Mutating a nanobody against a CopC domain-containing protein

The starting design is a 121-residue nanobody that sits with all three CDRs against a patch of strands and loops on its target, a CopC domain-containing protein from Betaproteobacteria. The structures and binding effects here are a computer model's best guesses, not measurements.

Target: MQVTLKYSMRAFAAAMLFAAAQLAQAHAHMTRAEPAVGAAVAAPKQVTLEFDDALEPAFSSVEVTDAAGKTVTSGKSRIDGHDKKRMSVDLETLTPGTYRVKWVAVAADGHRTERSYTFDVKH

Starting nanobody: QVQLVESGGGLVQAGGSLRLSCAASGRTRSILTAGWFRQAPGKEREFVAVVYVIEGDTDYAHSVKGRFTISRDNAKNTVYLQMNSLKPEDTAVYYCAVNTGSAKSDDFQYWGQGTQVTVSS

In silico complex, binder last:
């Protein structure tokens, strides 16, 4: 007995294949960042990150530091009350320079990812 | 704005190998996710493989797991698809695509023009 994608290319079968591929991912992955990764922007008042999976609020966080390593986040990061895939943090007044965003994302199934990226604030 | 150019397609016998390349240019620092998709004649485009640039993870369609490997060279802004143990069913136009996180509605905003892969029996 052979099951092939050739004879199962009905819309329903294709949708199930994509859903199965997505469900194989254990870690939450960032799908949007504001400011964008590597962007040069006017001084933002917050950083917002979106992920492809819901985050555990107790274990997920984001922090921003300047080029000298000084924390420039104002208060604690938060998960949105309506969209558990969205995390944000307010910023102090930023001066021109490069800033590092370090985030910890703990998915609903408990898998943890920790990474960083930068953005620039324009003169 | 990101421009993507695929290369490396061609004709190969079943059981053979090909390596596809996707060269990215423009605002490549914003790329969050890069992937390969394929479309065979008369069929809908289907997911093949993805790399999550920031996190470093990869994922694959079930039909290609163990045979295909996606990778990225950060210095060259190039994404690769190593395709081994090719089957006639792998015959398709292969597209590179990226998500930069700029659109509210779609996961992948920029697409290449595609490269043909033909696997003969």
């Amino acid at each position: 007995m052979q099951v092939t994608l050739k004879y199962s290319m009905r819309a329903f079968a294709a949708a199930m294949l994509f859903a199965a591929a997505q469900l194989a991912q254990a870690h939450a992955h960032m799908t949007r960042a504001e400011p964008a990764v590597g962007a040069a922007v006017a001084a933002p008042k917050q950083v917002t990150l979106e992920f492809d999976d819901a985050l555990e609020p107790a274990f997920s966080s984001v922090e921003v530091t300047d080029a000298a390593g000084k924390t420039v986040t104002s208060g604690k990061s938060r998960i949105d009350g309506h969209d558990k895939k969205r995390m944000s943090v307010d910023l102090e007044t930023l001066t021109p320079g490069t800033y590092r965003v370090k985030w910890v994302a703990v998915a609903a199934d408990g898998h943890r990812t920790e990474r960083s990226y930068t953005f620039d604030v324009k003169h | 704005q990101v421009q993507l150019v695929e290369s490396g397609g061609g004709l190969v016998q079943a059981g053979g190998s090909l390596r596809l390349s996707c060269a990215a240019s423009g605002r490549t620092r914003s790329i969050l996710t890069a992937g390969w998709f394929r479309q065979a004649p008369g069929k809908e485009r289907e997911f093949v493989a993805v790399v999550y640039v920031i996190e470093g993870d990869t994922d694959y369609a079930h039909s290609v797991k163990g045979r295909f490997t996606i990778s990225r060279d950060n210095a060259k802004n190039t994404v690769y698809l190593q395709m081994n143990s090719l089957k006639p069913e792998d015959t398709a136009v292969y597209y590179c695509a990226v998500n930069t996180g700029s659109a509210k509605s779609d996961d992948f905003q920029y697409w290449g023009q595609g490269t043909q892969v033909t696997v003969s029996s």

Numbering runs sequentially along each chain, without an antibody scheme. In CDR1, Arg29 rests on target Gly38, Ser30 hydrogen-bonds to the backbone of target Val37, and Leu32 nestles against target Met30, Thr31, Arg32 and Val37. In CDR2, Tyr52, Glu55 and Asp57 gather around target His29, while Ile54 lies against target Val37, Trp103 and Arg115. CDR3's Asn99 hydrogen-bonds to the backbone of target Thr31.

Round 1 tests R29K with D106E, and the pair is predicted to come out ahead of the starting design. Where Arg29 rested on target Gly38, Lys29 only brushes it and neighbouring Val37. In CDR3, the longer Glu106 just reaches target Leu5, whereas Asp106 had no lasting contact. Both charges are preserved and the pose shifts, but such light contacts don't explain the gain. Both mutations carry forward as the running best.

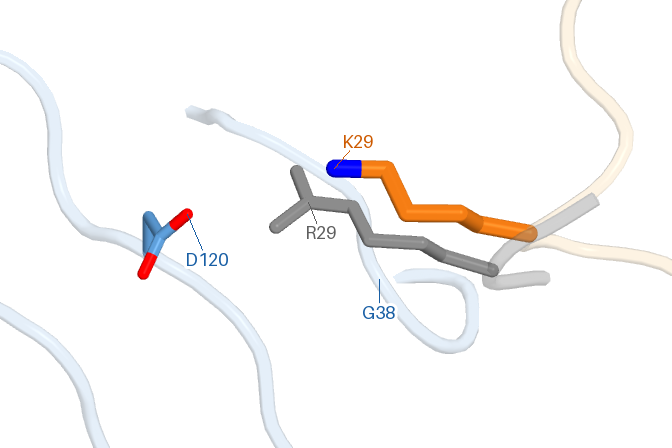
R29K beside target Gly38 and Asp120, with the old side chain gray, the new one orange and target residues blue. Here and below, any dashes link polar atoms that lie close in one sampled model; a bond that most other predictions lack is treated as absent in the text.

Round 2 brings E55Y and D57P in CDR2: predicted binding goes down. Glu55 lay against target His29 and Trp103, hydrogen-bonded to the target's Met30 backbone, and used its own backbone to bond with target Arg115. In the variant's different pose, Tyr55 holds on to nothing. Pro57 rests on target Thr31, giving up Asp57's hydrogen bonds to target His27 and His29, which proline's side chain cannot make.

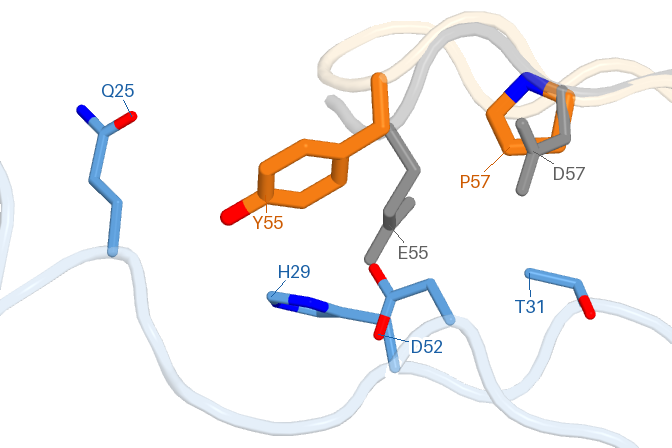
E55Y and D57P with target Gln25, His29, Thr31 and Asp52, the old binder laid onto the new pose.

In round 3, the A103S and Q109D variant has a higher modelled affinity than the running best. Ser103 grazes target Arg32 just as alanine did, and binder position 109 stays out of steady contact. Elsewhere in CDR3, Lys104 now leans on target Arg32, so the benefit may come indirectly from how the loop settles. Both mutations are kept.

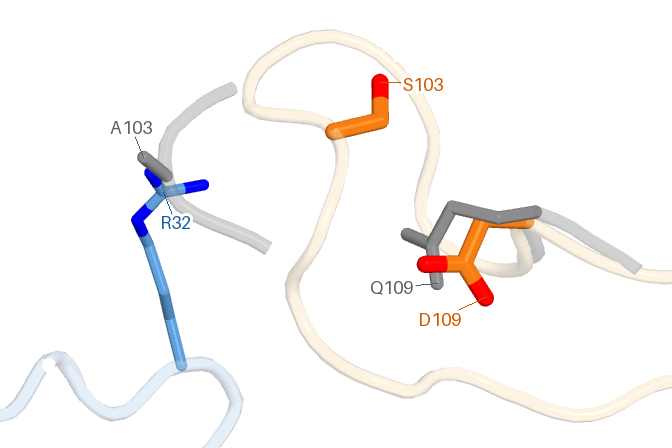
A103S and Q109D with target Arg32, the old binder laid onto the new pose.

With the running best as the baseline, round 4's R27Y and D59E sharply lower predicted affinity. Arg27 in CDR1 only skimmed target Ala39, and Asp59 in CDR2 had no stable target partner. The variant cannot be placed reliably, and the old contacts don't account for so large a loss.

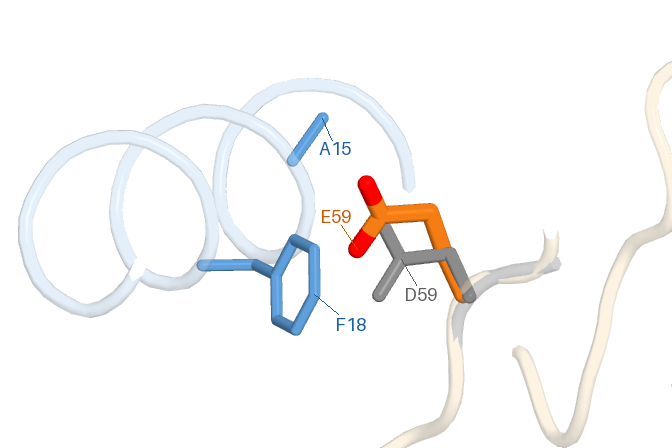
D59E overlaid on the earlier pose, near target Ala15 and Phe18.

In round 5, D59W with F108L is predicted to weaken binding greatly. Neither Asp59 nor CDR3's Phe108 was in steady contact with the target, yet no dependable pose remains. One or both may help support the binding loops.

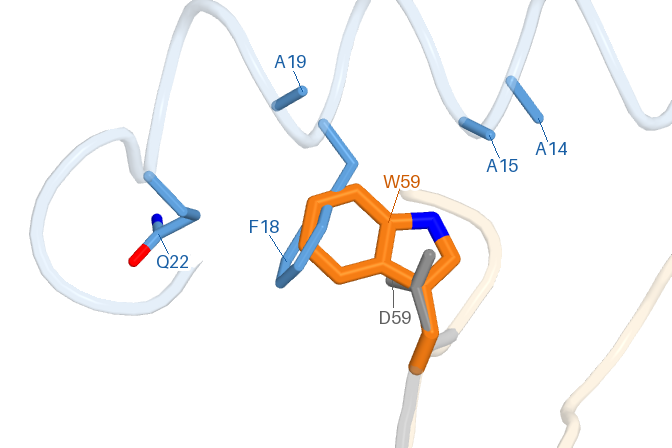
D59W overlaid on the earlier pose, near target Ala15, Phe18 and Gln22.

Relative to the running best, S102G and D109N in round 6 weaken the modelled association. Ser102 brushed target Arg32, Gly102 makes a backbone hydrogen bond to it, and binder position 109 still has no target partner. As the pose shifts, binder Ser105 bonds to target Thr31 and binder Glu106 meets target Asp52. However, target Arg32 loses its bond from the binder's Gly101 backbone and its packing with binder Lys104. The new contacts apparently don't repay that loss.

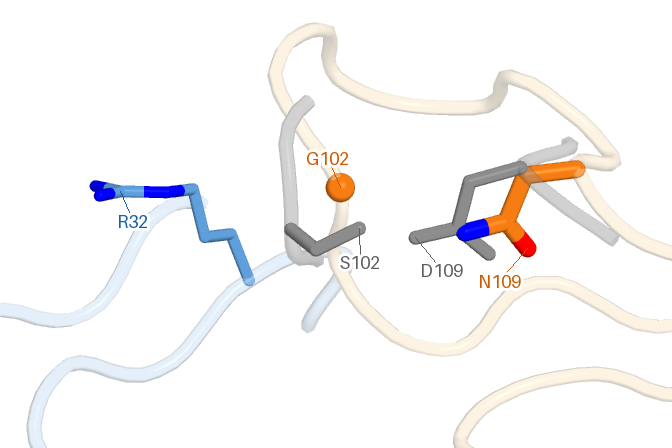
S102G and D109N with target Arg32.

Round 7 tests Y52F with S102G, which is expected to fall far behind the running best. Tyr52 lay against target His29, Ser102 grazed target Arg32, and the variant finds no convincing pose. Phenylalanine keeps the ring, so the missing hydroxyl may matter, but the flexible glycine also appeared in round 6's loss.

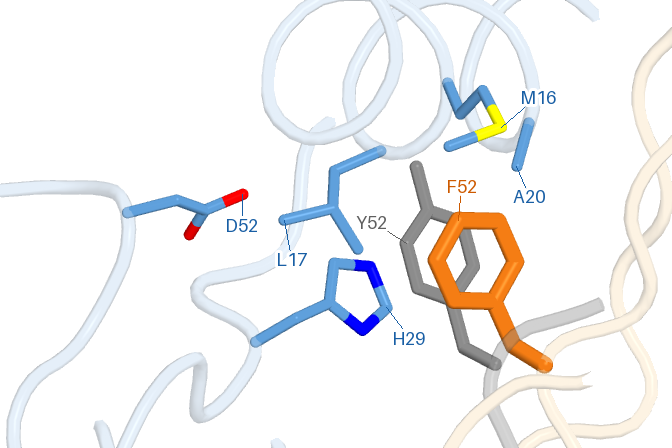
Y52F with target Met16, Leu17, Ala20, His29 and Asp52.

Round 8 pairs K29R with D57S: computed binding goes down steeply. The first restores the original arginine where Lys29 skimmed target Val37 and Gly38. The second removes the carboxylate bridging target His27 and His29, which seems the likelier cause, although there is no trustworthy pose to check.

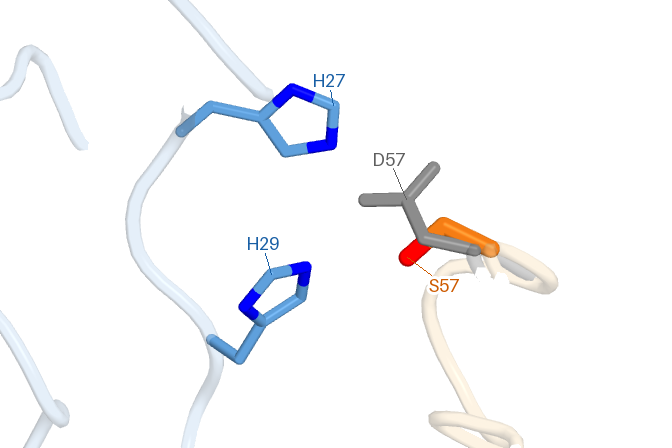
D57S overlaid on the earlier pose, beside target His27 and His29.

In round 9, the T33I and S105G variant's predicted affinity is lower than the running best's. CDR1's Thr33 lightly touched target Met30, and Ile33 also brushes target Thr31. Binder position 105 has no steady contact either way. The pose shifts, and CDR3 loses Asn99's bond to target Thr31 along with the hold of Gly101 and Lys104 on target Arg32. Extra bulk in CDR1 or a looser CDR3 could be responsible.

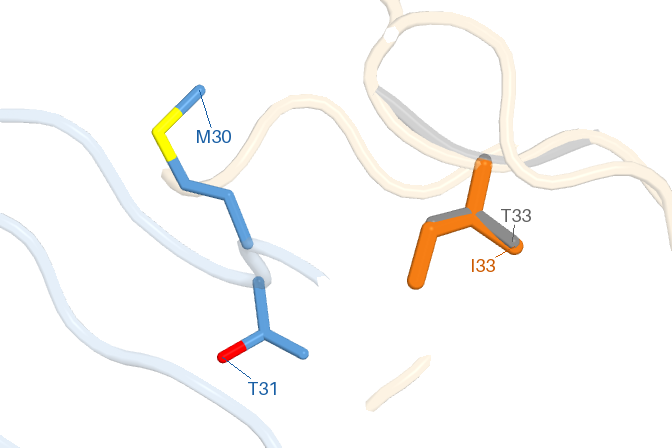
T33I beside target Met30 and Thr31.

Against the running best, round 10's D57G and S103Q greatly lower expected affinity, leaving the pose uncertain. Glycine has no side chain to replace Asp57's bonds to the target histidines, and glutamine adds bulk where Ser103 just reached target Arg32. Either could contribute.

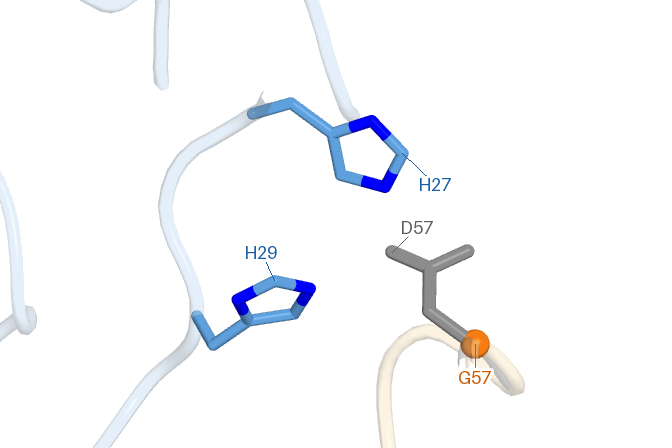
D57G overlaid on the earlier pose, beside target His27 and His29.

In round 11, T33F with I54Y is predicted to weaken binding severely. Thr33 sat at the edge of target Met30, while Ile54 pressed against target Arg115 and bonded to it through the backbone. The aromatic rings may be too large for these spots, though no reliable pose shows it.

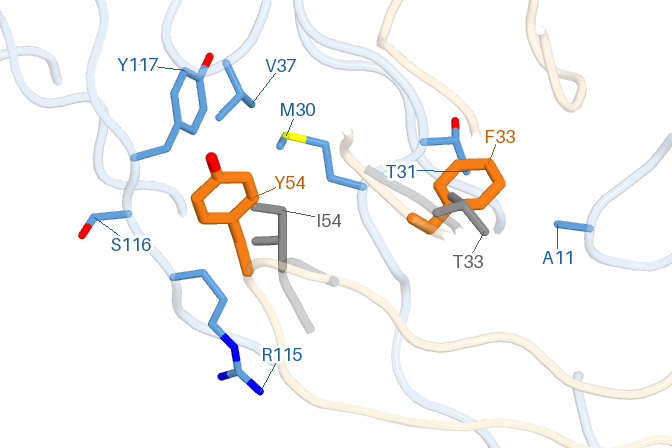
I54Y and T33F with target Met30, Thr31, Val37, Arg115 and Tyr117.

Relative to the running best, D57S and K104T in round 12 weaken the computed association. In a shifted pose, Ser57 still bonds to target His29 but lets go of target His27, as might be expected when a hydroxyl replaces a branched carboxylate. Thr104 no longer holds target Arg32, which removes a close pairing of positive charges but also the lysine's packing. Any relief from repulsion seems too small to compensate.

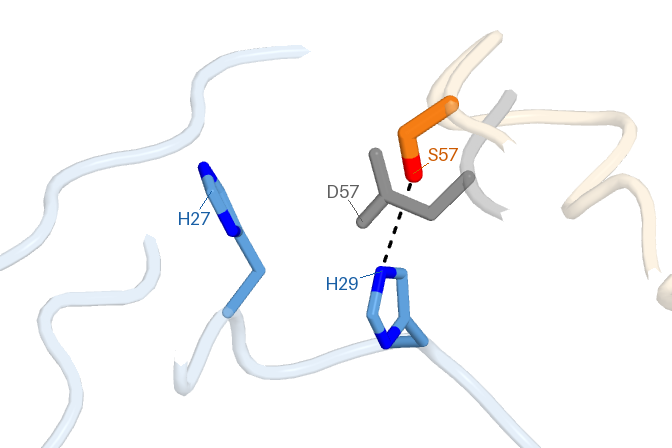
D57S beside target His27 and His29.

Round 13 tests D59E with G101S, and the prediction puts it far behind the running best, without a settled pose. Gly101's backbone bond to target Arg32 may need a conformation that serine disfavors. Still, Asp59 cannot be dismissed despite its lack of steady contact, since every variant replacing it fares much worse.

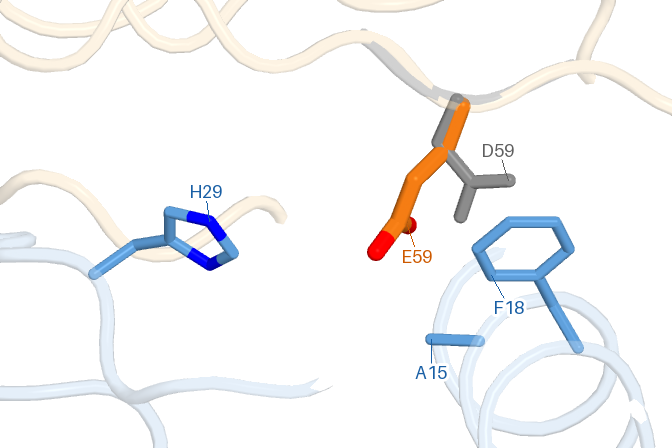
D59E overlaid on the earlier pose, with target Ala15, Phe18 and His29.

Round 14 combines E55S and D107F: modelled binding drops sharply, and no credible pose emerges. Serine is probably too short to copy Glu55's reach to target His29, Met30 and Trp103. Asp107 had no lasting target contact, but a hydrophobic ring there could disturb CDR3.

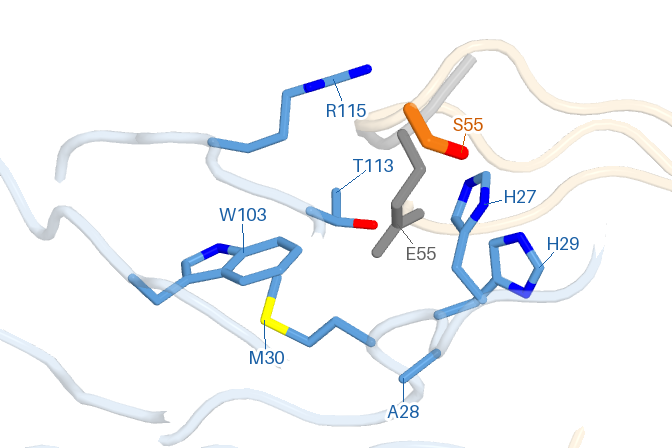
E55S overlaid on the earlier pose, among target His29, Met30, Trp103 and Arg115.

In round 15, the E55L and S103Y variant's predicted affinity is far lower than the running best's, and its placement is unresolved. Leucine can pack, but its side chain cannot replace Glu55's hydrogen bond to the target's Met30 backbone. Tyr103 might also crowd target Arg32, which serine only grazed.

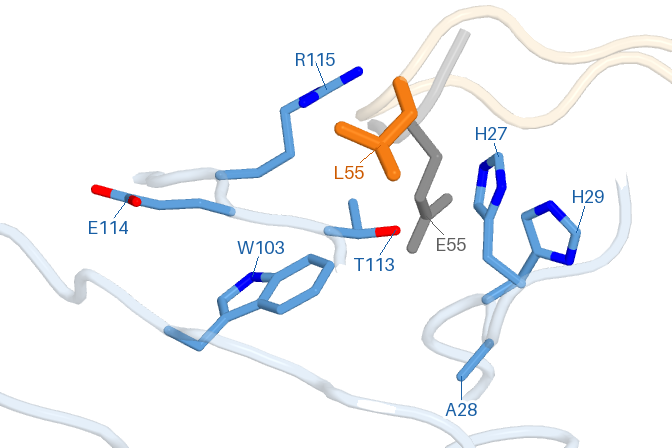
E55L overlaid on the earlier pose, among target His29, Trp103, Thr113 and Arg115.

With the running best as the baseline, round 16's Y52R and D107S lower computed affinity by a wide margin, with no clear pose. Arginine replaces the ring lying on target His29 with a flexible positive group, plausibly a poor match for a patch that accepts acidic partners. Losing Asp107, which had no steady target contact, may hurt indirectly.

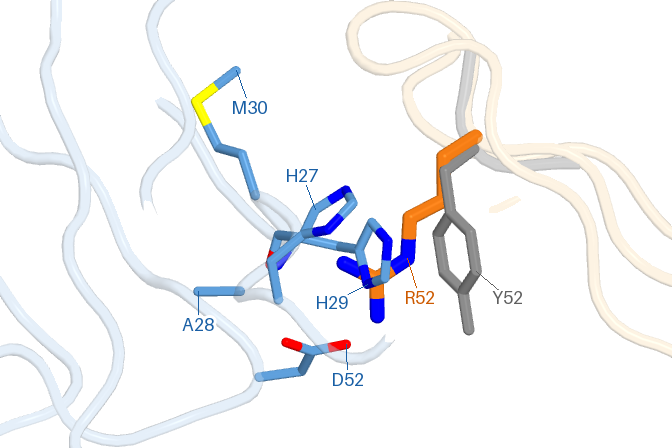
Y52R overlaid on the earlier pose, with target His27, His29, Met30 and Asp52.

The overall best is the round 3 design, carrying R29K, A103S, D106E and Q109D. It is predicted to bind far better than the start, with moderate confidence in its modelled interface.

Final nanobody: QVQLVESGGGLVQAGGSLRLSCAASGRTKSILTAGWFRQAPGKEREFVAVVYVIEGDTDYAHSVKGRFTISRDNAKNTVYLQMNSLKPEDTAVYYCAVNTGSSKSEDFDYWGQGTQVTVSS

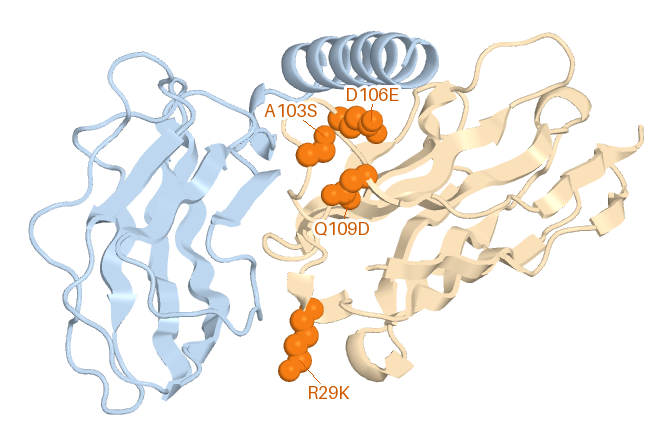
The final complex, with the target pale blue, the binder pale orange and side chains that differ from the start as orange spheres.

For this target, the predictions favor an acidic CDR2 around the histidines. That means Asp57 bridging target His27 and His29, the long Glu55 reaching the target's Met30 backbone and Trp103, and Tyr52's ring against target His29. Aliphatic side chains supply further packing, Ile54 on target Arg115 and Leu32 around target Met30 and Val37. CDR3 holds target Thr31 through the polar Asn99, and target Arg32 through Gly101's backbone and Lys104's long side chain. Leu32 and Asn99 are never mutated, so their case rests on contacts alone.

The predicted gains come from modest changes at or beyond the rim of the interface. The predictions argue against removing the acids at binder positions 55 and 57, replacing Tyr52 or Asp59, adding bulk at binder positions 33 and 54, going much beyond serine's size at 103, or putting new glycines into CDR3. Because the mutations all come in pairs, each of these single-position lessons is an inference.